Researcher: The target is Fe-S oxidoreductase from the Terrabacteria group: MATDGSPSADRPGRYAGGIVRRASRLGWLRVVLLHPVIARPGFWFATACGWAWGAVLGRFRLRRAGRLVVASGLPKWAYGQGGTTIGAVYLTTDNAGPSVLEHEAVHAAQWKKYGLAFIPLYLDAGQDARHNRFEIEAGLAKGGYGR

The starting antibody Fv, numbered sequentially along each chain, is: VH: EVQLQQSGAELVKPGASVKLSCTASGFDLDDYYIHWVKQRPEQGLEWIGRIFAYFELLKYDPKFQGKATITADTSSNTAYLQLSSLTSEDTAVYYCARGYYMDYWGQGTTLTVSS VL: DIVLTQSQKFMSTSVGDRVSVTCKASQNIYYYVAWYQQKPGQSPKALIYSASIRYSGVPDRFTGSGSGTDFTLTISNVQSEDLAEYFCQQNDGEPYTFGGGTKLEIK

This is the structural model for those sequences.
Amino acid sequence: MATDGSPSADRPGRYAGGIVRRASRLGWLRVVLLHPVIARPGFWFATACGWAWGAVLGRFRLRRAGRLVVASGLPKWAYGQGGTTIGAVYLTTDNAGPSVLEHEAVHAAQWKKYGLAFIPLYLDAGQDARHNRFEIEAGLAKGGYGR
Amino acid sequence: EVQLQQSGAELVKPGASVKLSCTASGFDLDDYYIHWVKQRPEQGLEWIGRIFAYFELLKYDPKFQGKATITADTSSNTAYLQLSSLTSEDTAVYYCARGYYMDYWGQGTTLTVSS
Amino acid sequence: DIVLTQSQKFMSTSVGDRVSVTCKASQNIYYYVAWYQQKPGQSPKALIYSASIRYSGVPDRFTGSGSGTDFTLTISNVQSEDLAEYFCQQNDGEPYTFGGGTKLEIK
């Protein structure tokens, strides 16, 4: 029933609610929400939100790094020394080295594929980065997890 | 189901170039890193480089810079490794592997460089 | 480049035994180690990532441990099908590097 040679599934039937088909909680909704006609506008909406949020908190310190928009200079209370990616926008205080930017670019690709459904899918994958498939594929070392 | 199907064995002459392929099925190539790894007889494994096709994030081991070129064609769900200016040192089995942590490997392609 | 050293190139054991394959890194690589099994004539198969996390379908008898510079793959209750070469691999920094391998023979 599994969909994959993905990293160890710690949920029955590949993330009991997860991978292959953990469709029972989000059944027909997952099929609809993951369609590109729904996912792409969601990605653009998330990107707009990330841009606006980053612009406000980072005093318009925006730059491009490839296809990623980096909003730097955010206050430490927002994301501490780390950051987060919302759509195609990576928001951080000053943690924007090449390794981290590669990690966050993978998250932007995940946002683009899944749209707003990325949020519940990411949460369903778990809080521990070492077992969260989205963090694993983005590279745990590149994201600084486990240091 | 996940498969990485690699192209067949190659016998080539020194100085030539070759392009090896790795076709993914059961998953989208651009969702994962694809790595290329060289294995010579009685030797260990050598990482050549990797690509994340969605954003074309390429990285090579410096030892293979200029020797190897990694590309991907997402429309055919296929990654490629091109090796140029072949010498006897390039005789090896070449694997493609999926994922940041190389969780699935293709069957390998044997390349023989001989006069 | 981060060098991984597997000091024992060959190990010999019997079915039912417990063996440990070691891997030493030239610098601190935290938990960023994976282990692979390669049976004769086959491609490598992933066993463990992040030093200690088993992939799905990997038997419980395979256990990874260690952090920093010293890592160990332990095979308890060795089976005849465990005849293979075992490689460690670091993914803390690119270029990724592999250990030289340890060939496990079953008496």
């Amino acid at each position: 029933m599994a969909t994959d040679g993905s990293p160890s599934a710690d949920r029955p039937g590949r993330y009991a609610g997860g991978i292959v088909r953990r469709a029972s909680r989000l059944g027909w909704l997952r099929v609809v929400l993951l369609h590109p006609v729904i996912a792409r506008p969601g990605f653009w909406f998330a990107t707009a939100c990330g841009w606006a949020w980053g612009a406000v908190l980072g005093r318009f310190r925006l730059r491009r790094a490839g296809r990623l928009v980096v909003a730097s200079g955010l206050p430490k209370w927002a994301y501490g020394q780390g950051g987060t990616t919302i759509g195609a926008v990576y928001l951080t205080t000053d943690n924007a080295g090449p390794s981290v930017l590669e990690h966050e670019a993978v998250h932007a690709a995940q946002w683009k594929k899944y749209g707003l459904a990325f949020i519940p899918l990411y949460l369903d994958a778990g809080q521990d980065a070492r077992h969260n498939r989205f963090e694993i594929e983005a590279g745990l070392a590149k994201g600084g997890y486990g240091r | 189901e996940v498969q990485l199907q690699q192209s067949g064995a190659e016998l080539v002459k020194p100085g030539a170039s070759v392009k090896l392929s790795c076709t993914a099925s059961g998953f989208d190539l651009d969702d994962y890193y694809i790595h290329w790894v060289k294995q010579r007889p009685e030797q260990g494994l050598e990482w050549i480089g990797r690509i994340f096709a969605y954003f074309e994030l390429l990285k090579y081991d410096p030892k293979f810079q200029g020797k190897a070129t990694i590309t991907a064609d997402t429309s055919s769900n296929t990654a490629y490794l091109q090796l140029s200016s072949l010498t006897s040192e390039d005789t090896a089995v070449y694997y493609c592997a999926r994922g940041y942590y190389m969780d699935y490997w293709g069957q390998g392609t044997t390349l023989t460089v001989s006069s | 480049d981060i060098v991984l050293t597997q000091s024992q190139k060959f190990m010999s054991t019997s079915v039912g035994d417990r063996v440990s394959v070691t891997c030493k890194a030239s610098q601190n690589i935290y938990y960023y180690v994976a282990w692979y099994q390669q049976k004769p004539g086959q491609s490598p198969k992933a066993l463990i990532y992040s030093a200690s996390i088993r992939y799905s379908g990997v038997p419980d008898r395979f256990t990874g441990s260690g952090s920093g510079t010293d890592f160990t793959l332990t095979i308890s209750n060795v089976q005849s099908e465990d005849l293979a070469e075992y490689f460690c691999q670091q993914n803390d920094g690119e270029p990724y590097t592999f250990g030289g391998g340890t060939k496990l023979e079953i008496k």

Modeller: All structures and binding effects here are computed estimates that experiments would have to confirm.

Researcher: In CDR-H2, heavy-chain F52 rests on target V106 and A109, while Y54 touches A109 and hydrogen-bonds with R67 and K112. Does F52W+Y54F impair binding?

Modeller: Yes, predicted binding is severely impaired, and no reliable pose emerges. Tryptophan may be too bulky against the target's helix, but the two changes cannot be separated here.

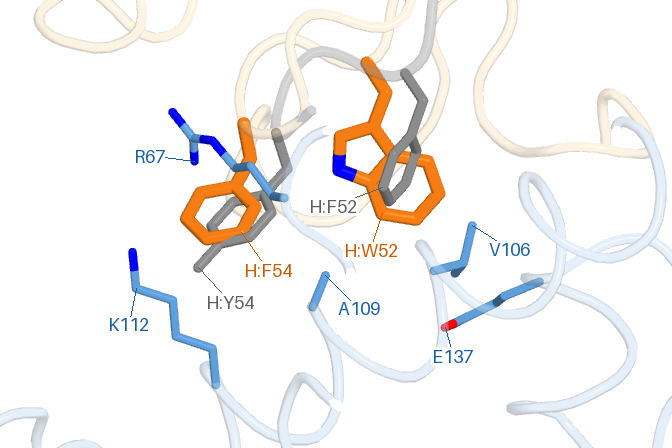
Heavy-chain F52W+Y54F near target R67, V106, A109 and K112, with old side chains gray, new ones orange and target residues blue. Only one of the repeated predictions is pictured each time, with dashes for its possible hydrogen bonds; a bond that most other predictions lack is treated as absent in the text.

Researcher: Heavy-chain F55 contacts target R67, A105 and A108. Y101, in CDR-H3, lies against I136 and L140 and hydrogen-bonds to the L140 backbone. How would binding shift with F55D+Y101L?

Modeller: It would likely weaken sharply. The pose is uncertain, though a charge beside two alanines could be costly.

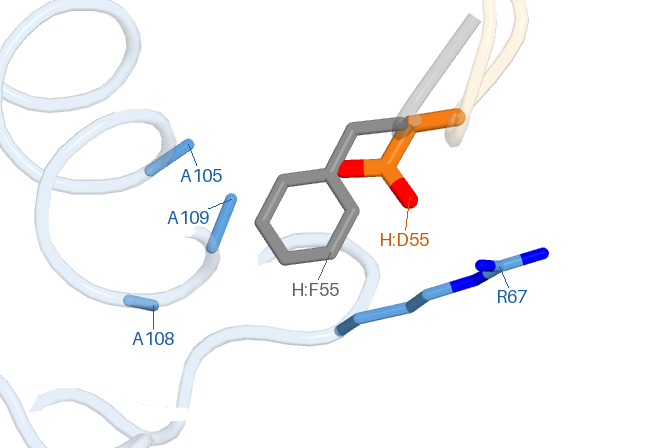
Heavy-chain F55D, laid onto the parent's pose, near target R67, A105 and A108.

Researcher: Light-chain Y30 leans on target R147, and framework Y49 touches I136 and hydrogen-bonds to the R130 backbone. What is your verdict on heavy-chain F52T with light-chain Y30E+Y49H?

Modeller: Strongly unfavourable in the prediction. T52 and E30 make no lasting contact, and H49 keeps only I136. Losing aromatic packing in several places probably adds up.

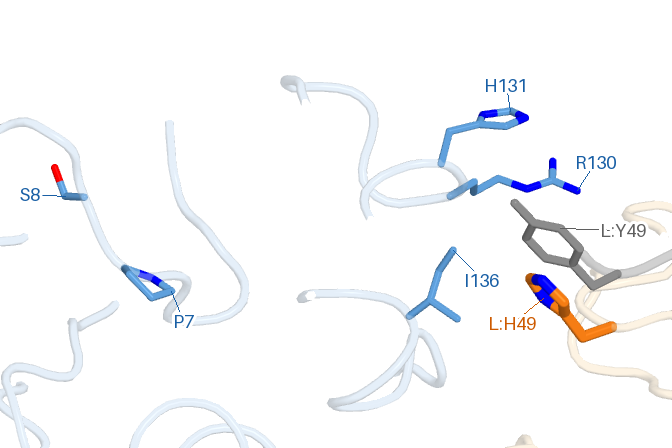
Light-chain Y49H near target R130 and I136.

Researcher: True or false: heavy-chain Y101L alone, replacing the tyrosine on target I136 and L140, would favour binding.

Modeller: True, predicted binding improves, and this mutant becomes the parent sequence. Leucine keeps I136 but gives up L140 and the hydrogen bond, so a smaller aliphatic group may simply fit better. That points to F55D as the earlier pair's problem.

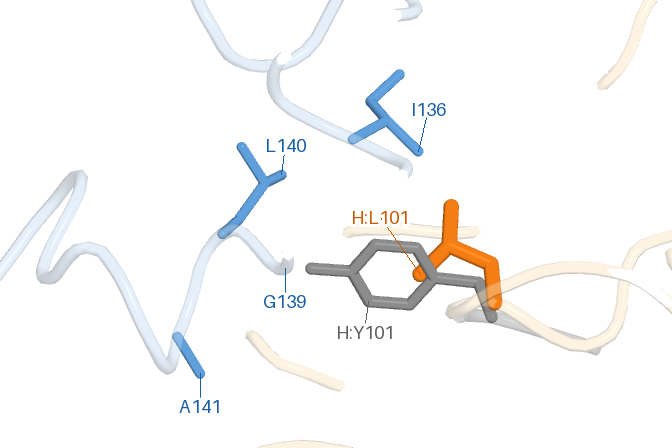
Heavy-chain Y101L near target I136 and L140.

Researcher: Heavy-chain G99 grazes target E137. What happens with heavy-chain F52W+G99N and light-chain Y30F, which also alter the rings on V106, A109 and R147?

Modeller: Binding likely falls steeply, with no dependable pose. Both F52W mutants fare badly, which fits crowding, although asparagine could also strain CDR-H3.

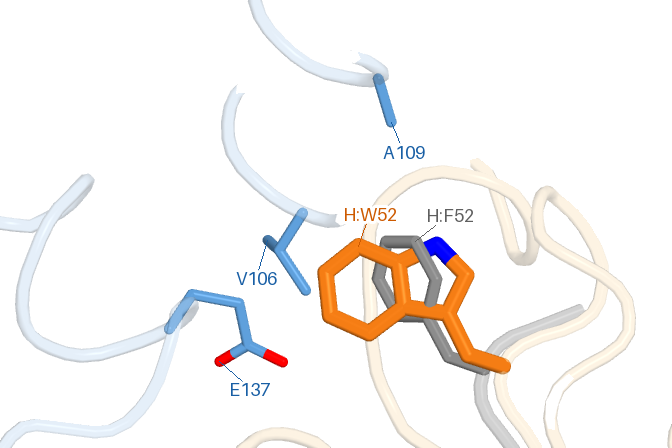
Heavy-chain F52W, laid onto the parent's pose, near target V106, A109 and E137.

Researcher: Heavy-chain F55 now touches target R67, A105, A108 and A109, with G99 still beside E137. What does F55D+G99S do to the strength of the complex?

Modeller: It is predicted to weaken it greatly, and the pose is unresolved. Aspartate again seems ill suited to this alanine-rich surface, though serine may contribute.

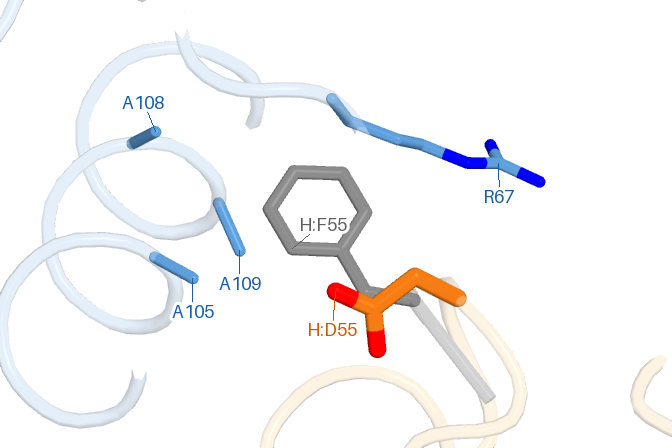
Heavy-chain F55D, laid onto the parent's pose, near target R67, A105, A108 and A109.

Researcher: In CDR-H1, heavy-chain D28 forms a salt bridge with target K113, and Y32 rests on E137. Does D28Y+Y32D+F52L, which also replaces the ring on V106 and A109, impair binding?

Modeller: Yes, modelled binding is impaired. Y28 finds no stable partner, D32 only brushes V106 and E137, and L52 moves to A105. Heavy-chain D30 gains a salt bridge to K112, apparently too little to offset the losses.

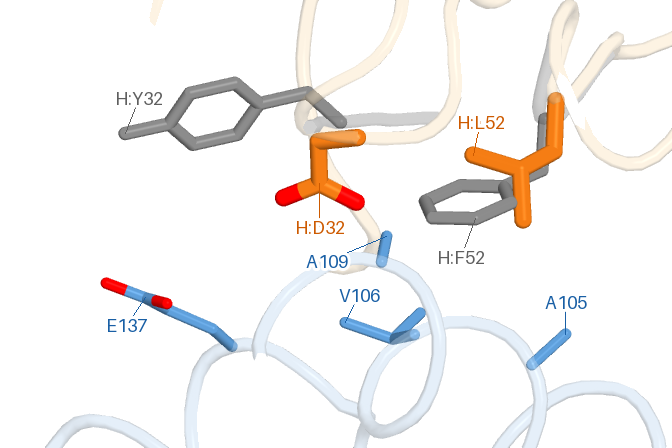
Heavy-chain F52L+Y32D near target A105, V106 and E137, with the old binder laid onto the new pose.

Researcher: Heavy-chain R50 pairs with target E102 but sits near the like-charged K142, and Y54 now packs against A109 and K112. How would binding shift with R50E+Y54F?

Modeller: It would probably strengthen, and both changes enter the parent sequence. The pose shifts: F54 packs against R67, A108 and A109 and makes a backbone hydrogen bond with R67, while heavy-chain D28 and D31 leave K113 for K112. E50 trades one repulsion for another, near E102, so better seating of CDR-H2 may explain the gain, though neither change is isolated.

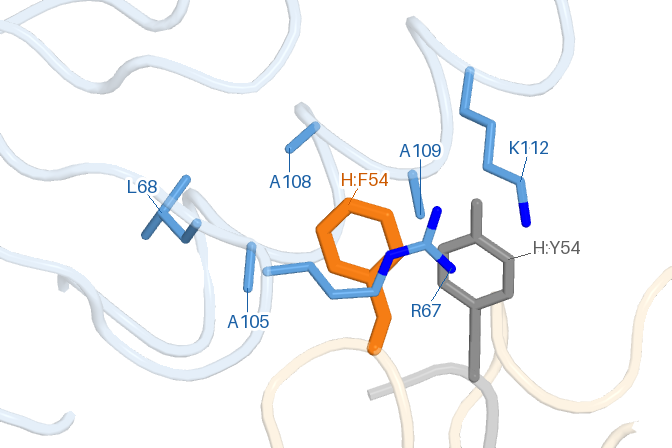
Heavy-chain Y54F near target R67, A108, A109 and K112.

Researcher: With heavy-chain F54 seated there, F55 covers target A65, L68, L101, E102 and A105, and L57 touches E102. What is your verdict on F54W+F55Y+L57F?

Modeller: Neutral; predicted binding is about flat. Y55 and F57 keep the same partners. W54 reaches L68, A88 and K112 but loses A109 and the backbone hydrogen bond. Larger rings seem to fit without adding anything.

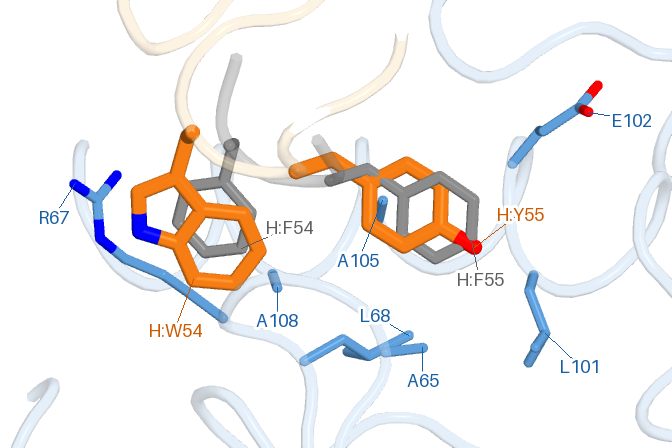
Heavy-chain F54W+F55Y near target R67, L68, L101, A105 and A108.

Researcher: Light-chain Y31, in CDR-L1, touches target R130 and G146 and hydrogen-bonds to the Y145 backbone. Y49 rests on I136, and Y96, in CDR-L3, grazes K142. True or false: Y31F+Y49T+Y96F would favour binding.

Modeller: True, by prediction, and all three join the parent sequence. F31 loses the hydrogen bond but adds L140, T49 only skims I136, and F96 has no persistent contact. Heavy-chain E50 also stops crowding E102. These contacts do not clearly explain the gain.

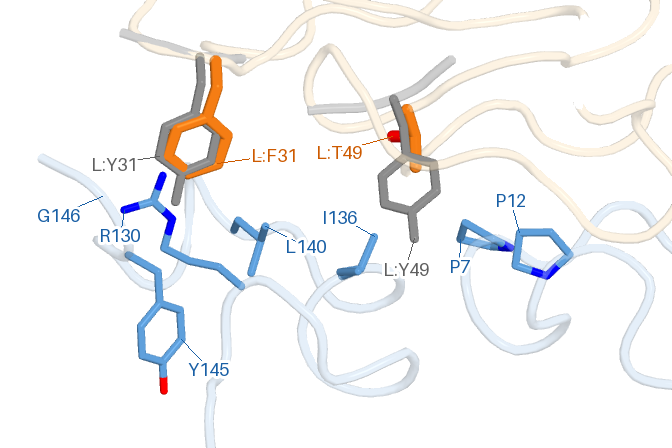
Light-chain Y31F+Y49T near target R130, I136, L140 and G146.

Researcher: Light-chain Y32 packs against target L140, A141 and R147 and hydrogen-bonds to the Y145 backbone. I53, in CDR-L2, touches H131. What happens with Y32M+I53L?

Modeller: Binding likely stays put. M32 retains only L140 and A141, while L53 keeps H131 and adds A9. Nonpolar packing may be what matters most at position 32.

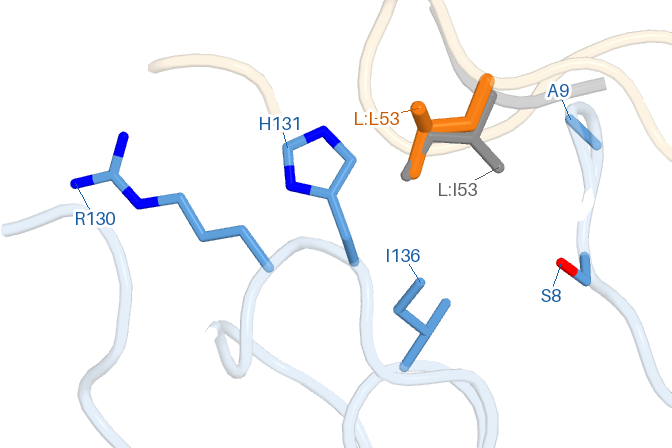
Light-chain I53L near target A9 and H131.

Researcher: Heavy-chain Y100 lies on target G139 and K142. What does heavy-chain Y100D do to the complex when combined with light-chain Y32W, at the L140 and A141 contact?

Modeller: It weakens it drastically in the prediction, leaving no trustworthy pose. Aspartate removes a broad packing surface and tryptophan may crowd its site; either could be responsible.

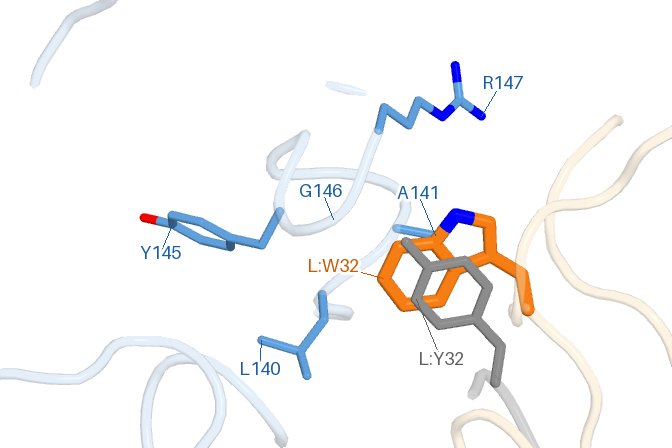
Light-chain Y32W near target L140, A141 and R147.

Researcher: Light-chain Y55 touches target P7. Does Y55H impair binding?

Modeller: No, predicted binding is left intact, and the parent sequence stays. Histidine does not hold on to P7, suggesting that this contact contributes little.

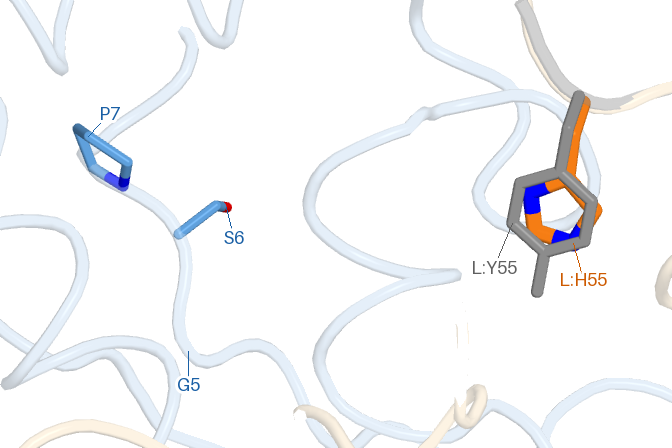
Light-chain Y55H near target P7.

Researcher: Light-chain F31 packs against target R130, L140 and G146. How would binding shift on reverting it with F31Y?

Modeller: It would probably not shift, so F31 stays. Tyrosine keeps that packing and hydrogen-bonds to R130 and the Y145 backbone, with no net benefit. The earlier gain therefore more likely involves Y49T, Y96F or both.

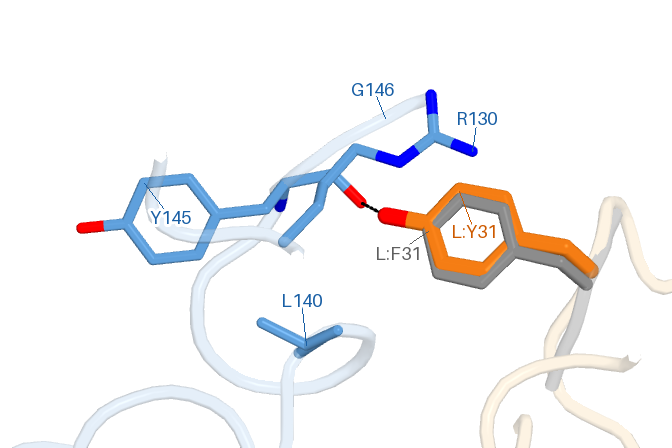
Light-chain F31Y near target R130, L140, Y145 and G146.

Researcher: Heavy-chain F55 still spans target A65, L68, L101, E102 and A105, with L57 on E102. What is your verdict on F55I+L57S?

Modeller: Neutral; computed binding hardly moves. I55 keeps every partner except L68, S57 barely reaches E102, and heavy-chain D30 gains a salt bridge to R67. Position 55 seems to need hydrophobic bulk more than a ring.

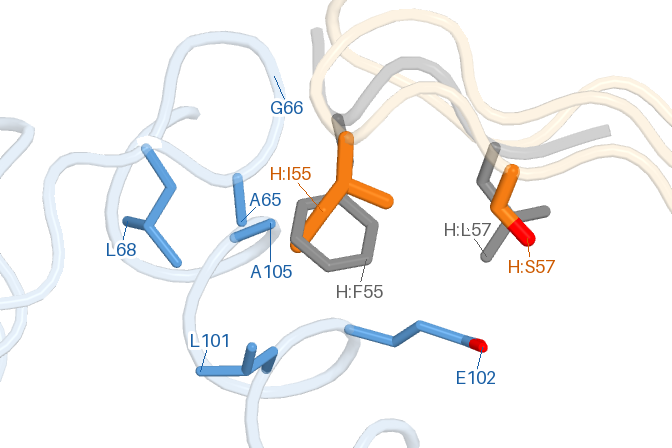
Heavy-chain F55I+L57S near target A65, L101, E102 and A105.

Researcher: Light-chain Y30 and Y32 both touch target R147, Y32 also covers L140 and A141, and I53 meets H131. True or false: Y30E+Y32E+I53T would favour binding.

Modeller: False; it is predicted to disfavour binding heavily. The pose shifts, and neither glutamate pairs with R147. E30 loses contact, E32 touches A141 and hydrogen-bonds to the K142 backbone, and T53 just brushes I136. Charge appears a poor substitute for packing here.

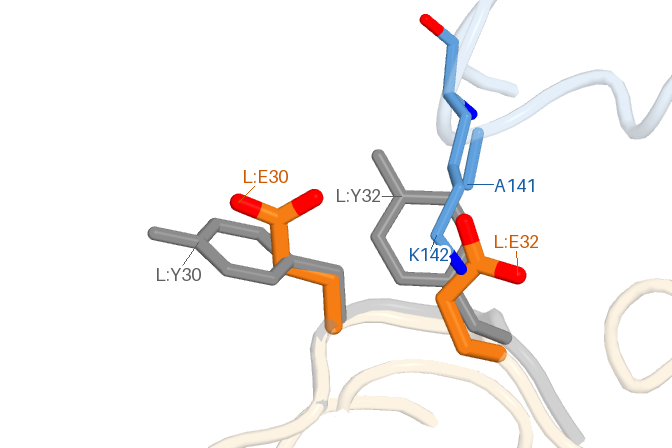
Light-chain Y32E+Y30E near target A141 and K142, with the old binder laid onto the new pose.

Researcher: Which design comes out best?

Modeller: The one with heavy-chain R50E+Y54F+Y101L and light-chain Y31F+Y49T+Y96F. It is predicted to bind far better than the start, with a confidently modelled interface: VH: EVQLQQSGAELVKPGASVKLSCTASGFDLDDYYIHWVKQRPEQGLEWIGEIFAFFELLKYDPKFQGKATITADTSSNTAYLQLSSLTSEDTAVYYCARGYLMDYWGQGTTLTVSS VL: DIVLTQSQKFMSTSVGDRVSVTCKASQNIYFYVAWYQQKPGQSPKALITSASIRYSGVPDRFTGSGSGTDFTLTISNVQSEDLAEYFCQQNDGEPFTFGGGTKLEIK

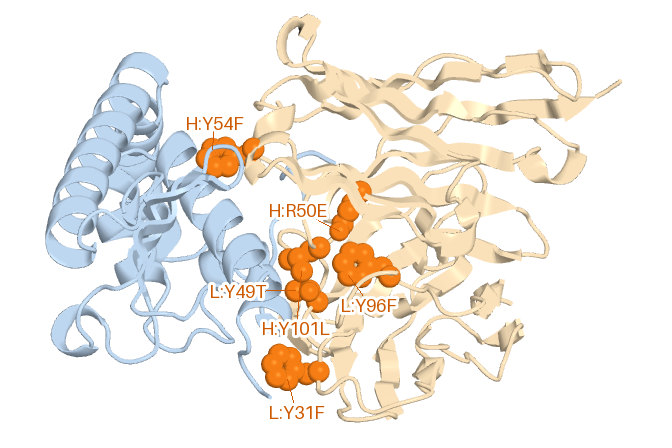
The final complex, with the target pale blue, the binder pale orange and side chains that differ from the start as orange spheres.

Researcher: What does this target want from a binder?

Modeller: The predictions favour hydrophobic cover of the target helix around A105 to A109 and the neighbouring R67 and L68. That means phenylalanine at heavy-chain 52, a ring at 54, and an aromatic or aliphatic group at 55. Around target I136 to R147, they favour heavy-chain Y100 and L101, rings at light-chain 30 and 31, and tyrosine or methionine at 32. Acidic residues complete the interface: heavy-chain D28 and D31 pair with target K112, light-chain D92 with R147, and E94 with K142.

They argue against replacing heavy-chain F52, putting tryptophan at light-chain 32, or placing acids at the packing positions, heavy-chain 55 and 100 and light-chain 30 and 32. Those warnings all come from combined changes, so individual blame remains an inference.